Client: The target is an acyltransferase from Gammaproteobacteria, or possibly one domain of it.

Target sequence: MIRKFYYILRSKLFIWNVRRKKGIVGCGAILNNGNYISPHNITIGKFCYIGPSASLYARGGIDIGDGTIIGPRVIIHTSNHDYNSTECVPYGHNYVHKKVTIGKAVWIGDSVIILPGSSIGDGCIISAGSVVRGNLEPYSIYSGNPAMLISKRKNSNDFEINVKDENFYLKRKL

Starting minibinder sequence: MFENEEDMEDFIEELEELDPDDLPRFIRRATRRFRRAFEENGGDGFSDEERFFFAELSYYLRQLQ

Predicted complex (target, then binder):
Amino acid sequence: MIRKFYYILRSKLFIWNVRRKKGIVGCGAILNNGNYISPHNITIGKFCYIGPSASLYARGGIDIGDGTIIGPRVIIHTSNHDYNSTECVPYGHNYVHKKVTIGKAVWIGDSVIILPGSSIGDGCIISAGSVVRGNLEPYSIYSGNPAMLISKRKNSNDFEINVKDENFYLKRKL
Amino acid sequence: MFENEEDMEDFIEELEELDPDDLPRFIRRATRRFRRAFEENGGDGFSDEERFFFAELSYYLRQLQ
Repeated sequence: MIRKFYYILRSKLFIWNVRRKKGIVGCGAILNNGNYISPHNITIGKFCYIGPSASLYARGGIDIGDGTIIGPRVIIHTSNHDYNSTECVPYGHNYVHKKVTIGKAVWIGDSVIILPGSSIGDGCIISAGSVVRGNLEPYSIYSGNPAMLISKRKNSNDFEINVKDENFYLKRKL
Repeated sequence: MFENEEDMEDFIEELEELDPDDLPRFIRRATRRFRRAFEENGGDGFSDEERFFFAELSYYLRQLQ
């Protein structure tokens, strides 16, 4: 009972801090302890779950669609050093920023790393420990470093209907 | 504050439904309820767990200032 109270209270505090710093967090979301950096560039949709020890480095922008579940220890980068600069080594003083976009009802596994400029389509599953770069097609399963298509999700039409009707796991749990 | 199991369940349900933007108001109300109960029953009527709980509320209230 006391543990449930603290869990809920901490989540509300993280959401409050993100919103206070001009970020967007939709209703029904759960934010665990983690790093929410440059929160004014974070948009988290309705009924999202952000697992413990996640790091959202949002200088380049992070959009997370409704119903997405992010596992523990996930890292999202949206900036890189300008390593093509000849100013000094190993990289110059400037940064390159590229937005990360994660669709609706995506499942991001434990310890996934998402690199700057990545786009993950609706309904994807990203296997634990993968490194995501580039544009991932919707309703598909990806794994590895770099994450590569393993298969399309069976019953994708049913999942599309569930996304449209907002039949998200976290909404039904509440 | 938590005289029975139903009072605690109601308190948790209120927190679950709470819009995070209203968190400062909720924490202030909870802190006042605990203080009132503490004054009415004396400090000896609270378990270590309850005392820790309200120390945590006080901490969160300062974070929201």

Consultant: Every structure and binding outcome here is predicted, and nothing is measured.

Client: The binder's L18 makes a backbone hydrogen bond to target K12, and its F53 rests against target I2 and F5. If L18V/F53M were made, would predicted binding suffer?

Consultant: Yes, it would, so the starting sequence remains the working design. The variant's placement on the target is too uncertain to read contacts from, and neither substitution can be singled out.

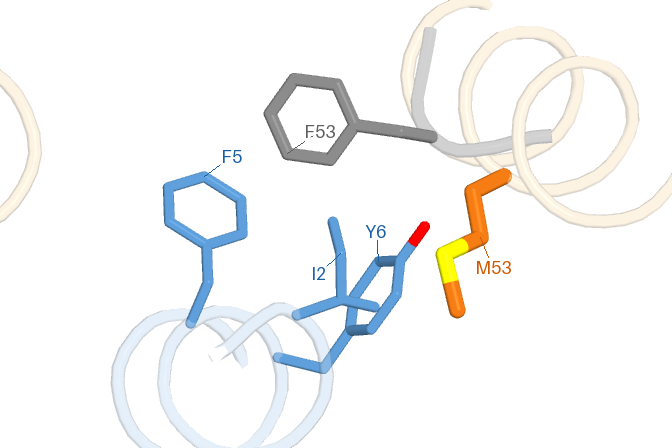
F53M laid onto the earlier design's pose near target I2, F5 and Y6, with the old side chain gray, the new one orange and target residues blue. These views use one predicted model apiece and draw its polar contacts as dashes; the text counts only contacts that most of the models share.

Client: Binder F52 has no consistent target contact, while L64 meets target L13 and W16. Would F52H/L64F help or hurt?

Consultant: Neither, really: predicted binding is about the same, so the working design stays. H52 also lacks a consistent partner, F64 meets the same residues as the leucine, and binder P20 loses target W16. The extra aromatic bulk finds nothing new to touch.

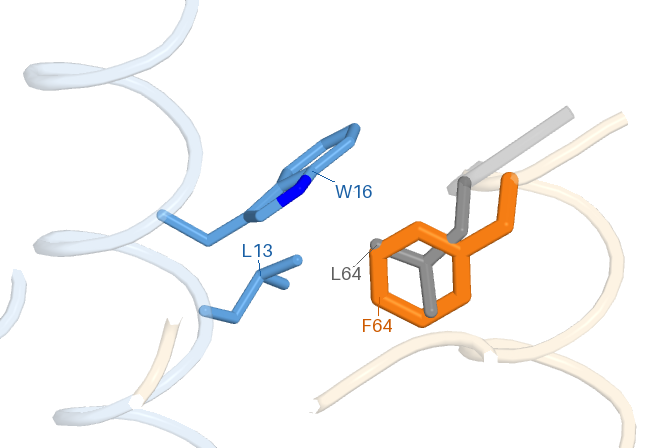
L64F with target L13 and W16.

Client: Binder E49, in the third helix, touches target I2. Sort E49P into one of three bins: stronger binder, weaker binder or no change.

Consultant: A much stronger binder in the predictions, and E49P enters the working design. Proline keeps the I2 contact, and binder F52 and E56 now reach target F5, though P20 loses W16. A nonpolar ring probably suits isoleucine better than a charged side chain does. Proline can also fit well at the start of a helix, and may steady this one.

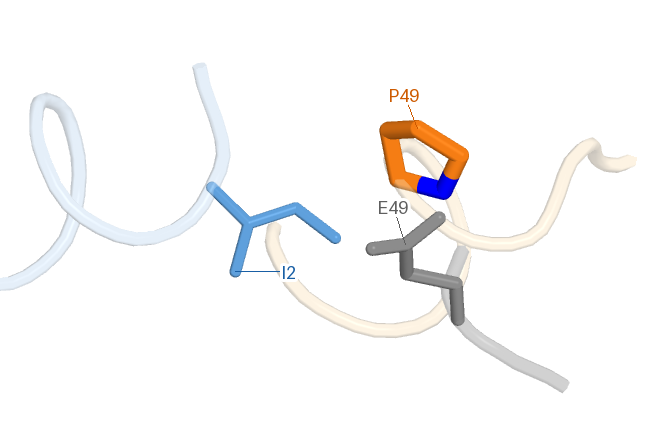
E49P by target I2, with the old binder laid onto the new pose.

Client: Binder L57 contacts target F5, and Y60 lies against target L9 and L13. Can I order L57V/Y60F without worrying about losing binding?

Consultant: No, predicted binding drops sharply, so we leave it out. V57 loses steady contact, and F60 trades L9 for W16. Binder E56 gains target L9 and Q63 gains W16, but the binder's P20, I27 and F53 lose R19, L9 and I2, respectively. Valine's shorter reach or the missing hydroxyl could be unsettling the fit.

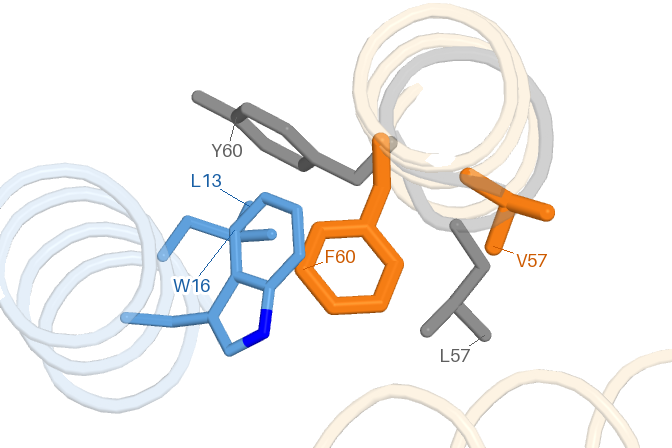
Y60F and L57V with target L13 and W16, the old binder laid onto the new pose.

Client: In the working design, binder L64 touches target W16. Would predicted binding suffer with L64F alone?

Consultant: Yes, badly, and leucine stays. F64 reaches both L13 and W16, while binder I27 loses target L9. The ring may displace neighboring packing, but L64F is tolerated alongside F52H in the starting design, so any cost seems to depend on context.

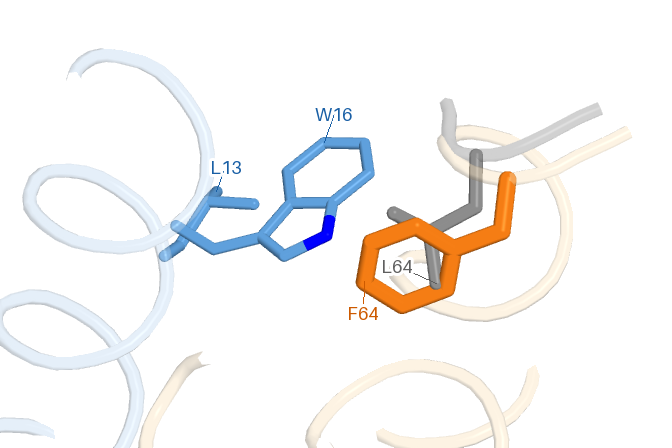
L64F beside target L13 and W16.

Client: Binder F11 sits against target F5, and E56 against target F5 and Y6. Would F11Y/E56R help or hurt?

Consultant: It is predicted to hurt a great deal, so neither is kept. Y11 only grazes F5, and R56 retains just Y6. Binder F52 also loses F5, although F26 gains it and M8 reaches target I2. Disturbed packing around the F5 ring is a plausible cause, with either substitution possibly responsible.

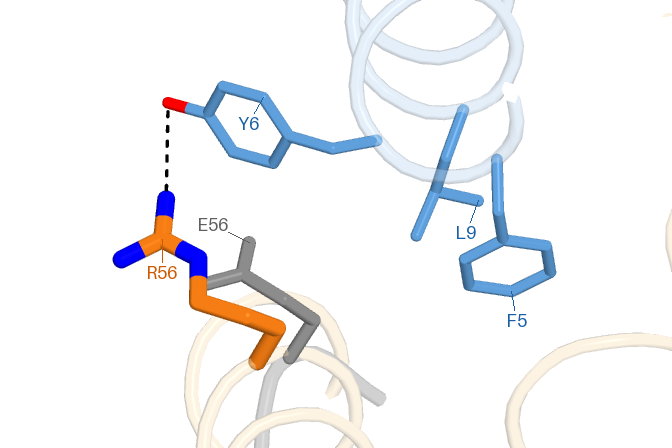
E56R with target F5, Y6 and L9.

Client: Binder E16 forms a salt bridge with target K4, touches I8 and hydrogen-bonds to K12 through the backbone. Which bin for E16M: stronger, weaker or no change?

Consultant: Much weaker, by prediction, so the working design is unchanged. Methionine keeps the I8 contact and backbone bond, but merely rests against K4. A long side chain that offers the lysine no opposite charge may fit poorly, though this doesn't show that the salt bridge is essential.

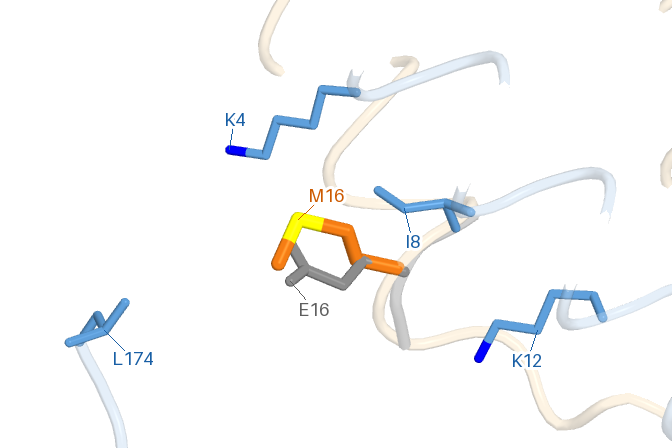
E16M with target K4, I8, K12 and L174.

Client: Binder L18 has its backbone bond to target K12, and D21 forms a salt bridge with target R19. Can I safely order L18D/D21E?

Consultant: No, binding is expected to fall steeply, and we drop both. The model cannot place this variant reliably, so contacts offer no explanation. Charge in place of leucine might disturb the loop, or the longer acid might align poorly with R19.

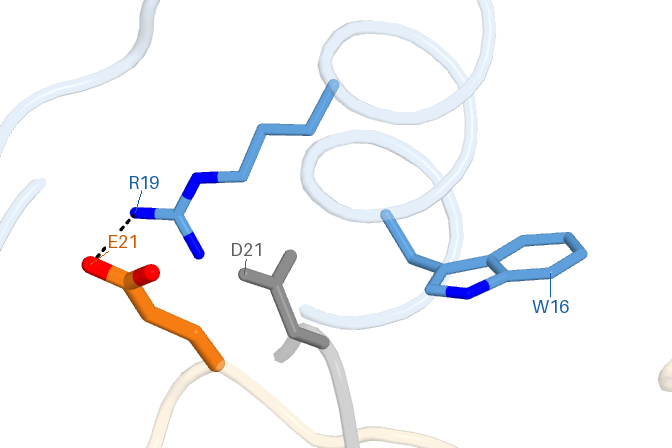
D21E with target W16 and R19.

Client: With binder D21 paired to target R19 and L57 against target F5, would D21G/L57V make predicted binding suffer?

Consultant: Yes, severely, and the working design stands. Again, no trustworthy bound arrangement emerges. Glycine removes the charge and adds flexibility, while valine is shorter and less comfortable in a helix than leucine. Either could matter.

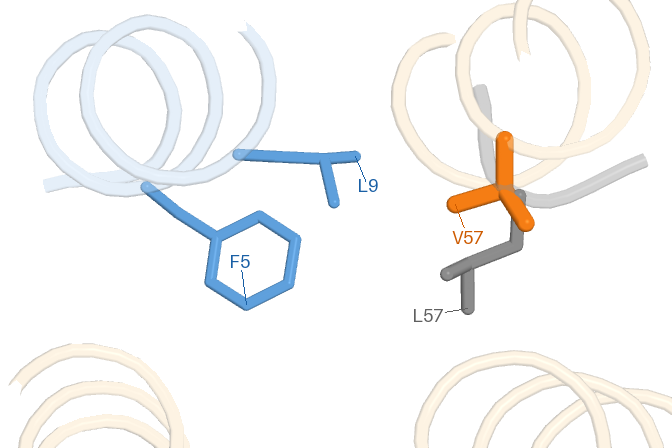
L57V with target F5 and L9.

Client: Binder E16 engages target K4, I8 and K12, and F53 contacts target I2 and F5. Would E16A/F53M help or hurt?

Consultant: Help, the predictions say, and both join the working design. A16 gives up the salt bridge but keeps I8 and the backbone bond to K12. M53 retains I2 and F5, while binder E56 loses F5. So the salt bridge appears dispensable here. Small, helix-favoring alanine may fit where methionine is awkward, and flexible M53 may adapt to the nonpolar patch, but I can't divide the credit.

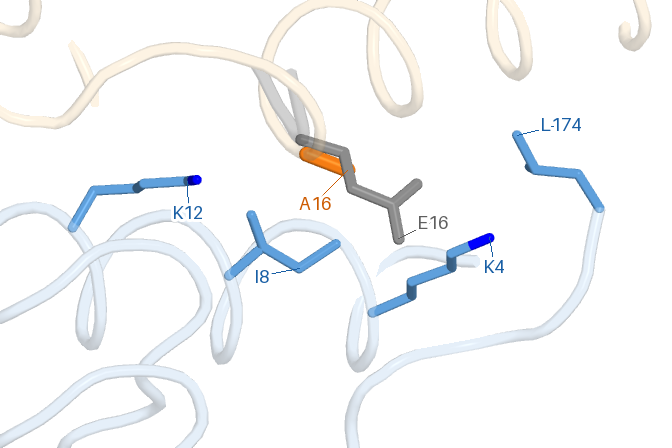
E16A with target K4, I8, K12 and L174.

Client: Binder L15 nestles among target F5, I8 and L9. Does L15W sort as stronger, weaker or unchanged?

Consultant: Far weaker in the model, so leucine remains. Tryptophan holds only L9, and the binder's F11, A16 and P20 lose target F5, I8 and R19, respectively. Target R10 gains a salt bridge with binder E56 and a contact with Y60, evidently too little to compensate. The large ring probably cannot fit the leucine's space and shifts the binder.

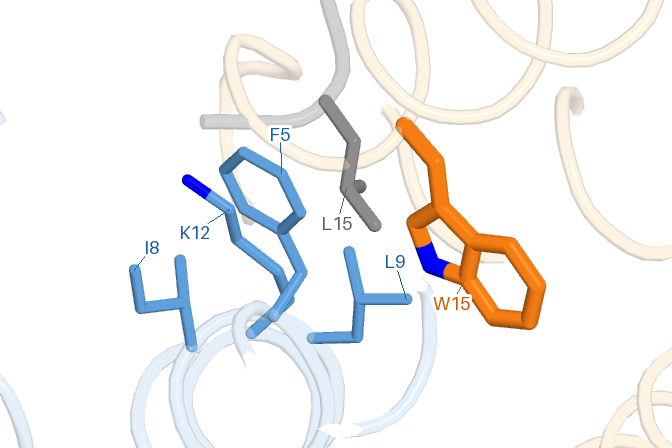
L15W with target F5, I8, L9 and K12.

Client: Binder L18 still bonds to target K12 through the backbone. Can I order L18V alone without worrying?

Consultant: Yes, predicted binding holds steady, though without a gain we keep L18. The backbone bond survives, which makes sense because it needs no particular side chain. Binder E13 gains a salt bridge to target K4, E56 regains F5 and Y60 hydrogen-bonds to R10, while P20 loses R19. Those shifts bring no net benefit.

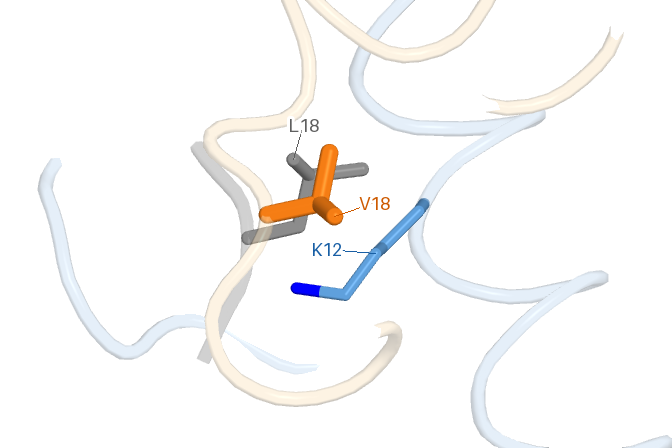
L18V with target K12.

Client: Binder F52 now covers target I2, F5 and Y6, and L57 touches F5. If F52I/L57I were made, would predicted binding suffer?

Consultant: Yes, heavily, so neither is carried forward. I52 keeps only I2, while I57 still meets F5. Losing a ring that spans the target's aromatic residues is the visible explanation, although isoleucine's branching at 57 could also contribute.

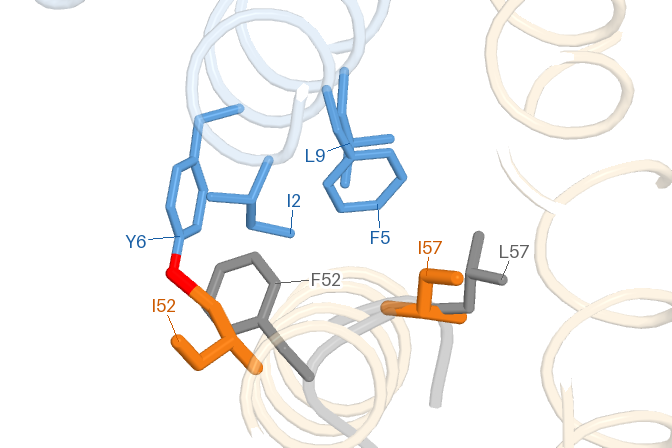
F52I and L57I with target I2, F5, Y6 and L9.

Client: Binder E5 touches target M1, and E13 just brushes target K4. Would E5I/E13F help or hurt?

Consultant: Hurt, by a wide predicted margin, so both glutamates stay. I5 scarcely reaches M1, and F13 finds no lasting partner. The variant adds nonpolar surface with little to bury it against, and may lose useful attraction to this positively charged target helix.

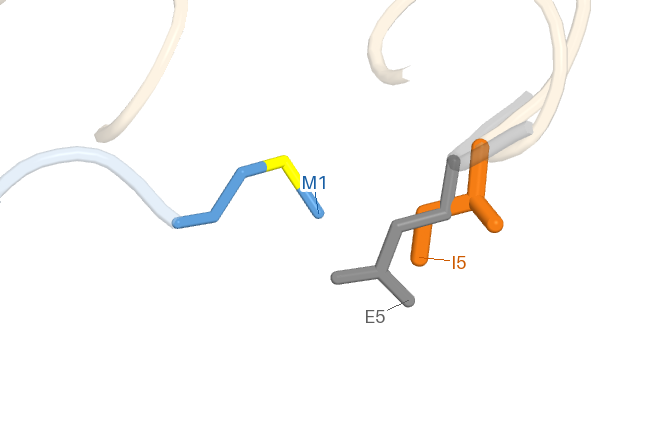
E5I with target M1.

Client: Binder L15 contacts target F5, I8 and L9, while A16 touches I8 and keeps the backbone bond to K12. Stronger, weaker or no change for L15A/A16I?

Consultant: Much weaker, as computed, and we keep the working design. A15 loses I8, while I16 keeps alanine's contacts and adds K4. Binder L18 gains packing with target K12, and Y60 touches R10 and hydrogen-bonds to the Y6 backbone. However, binder E5 and M8 lose target M1, and I12 loses K4. Moving bulk from 15 to 16 may leave a hollow and tilt the first helix.

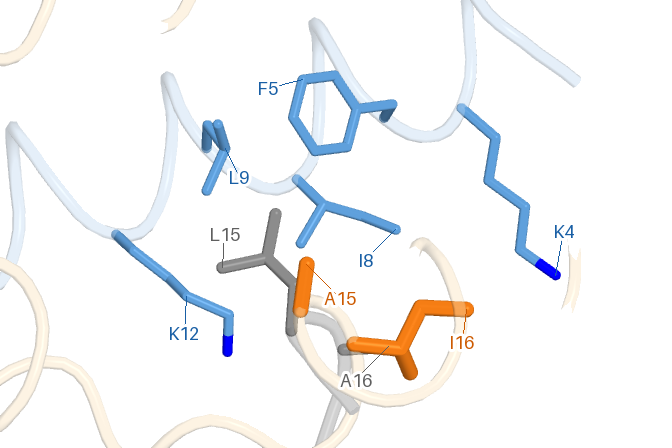
L15A and A16I with target K4, F5, I8, L9 and K12.

Client: Binder I12 meets target M1, K4 and F5, and L23 meets target K12 and L13. Can I order I12V/L23I without fear of losing binding?

Consultant: Yes, binding is predicted to improve, and both enter the working design. V12 keeps the same partners, while I23 adds target L9 and W16. Binder I27 gains target L13, though E5 loses M1 and P20 loses R19. Broader nonpolar packing from the second helix may explain the gain, but the smaller valine could help too.

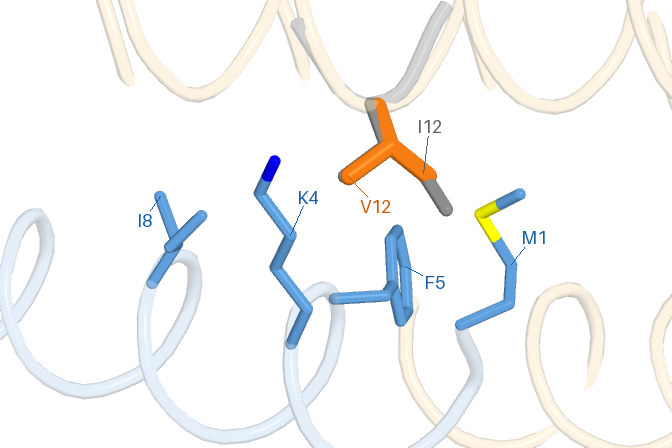
I12V with target M1, K4, F5 and I8.

Client: Which design comes out best overall?

Consultant: That one, carrying I12V/E16A/L23I/E49P/F53M. It has a confidently modelled interface and is predicted to bind far better than the start.

Final sequence: MFENEEDMEDFVEELAELDPDDIPRFIRRATRRFRRAFEENGGDGFSDPERFMFAELSYYLRQLQ

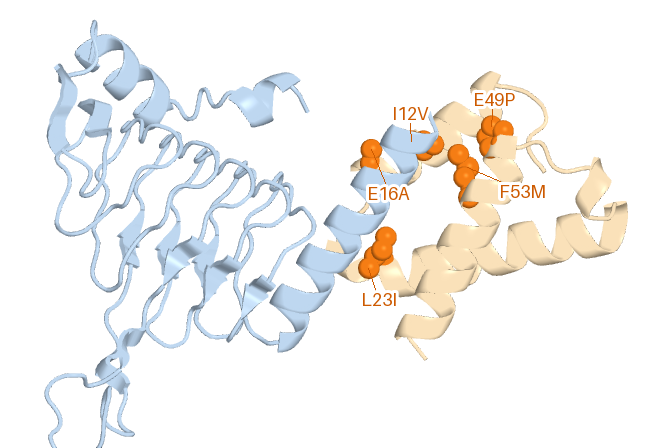
The final complex, with the target pale blue, the binder pale orange and side chains that differ from the start as orange spheres.

Client: So what does this target want from a binder?

Consultant: The predictions favor closely fitted nonpolar side chains along the target's N-terminal helix, especially around I2, F5, I8, L9, L13 and W16. On the binder's first helix, that means F11, a modest branched residue at 12, leucine at 15 and a small residue at 16. On the second, I23 and I27 cover target L9 and L13. On the third, proline at 49 is the clearest individual gain, accompanied by aromatic F52 and Y60, flexible M53, and leucines at 57 and 64.

At the edges, the favored design pairs binder E13 with target K4, and D19 and D21 with target R19. It also keeps backbone bonds from binder 16 and 18 to target K12.

The predictions argue against tryptophan at 15, methionine at 16 and, once P49 is present, phenylalanine at 64. With less certainty, because the substitutions come in pairs, they also discourage shrinking 15, 52 or 57, replacing D21, and putting nonpolar residues in place of the glutamates at 5 and 13.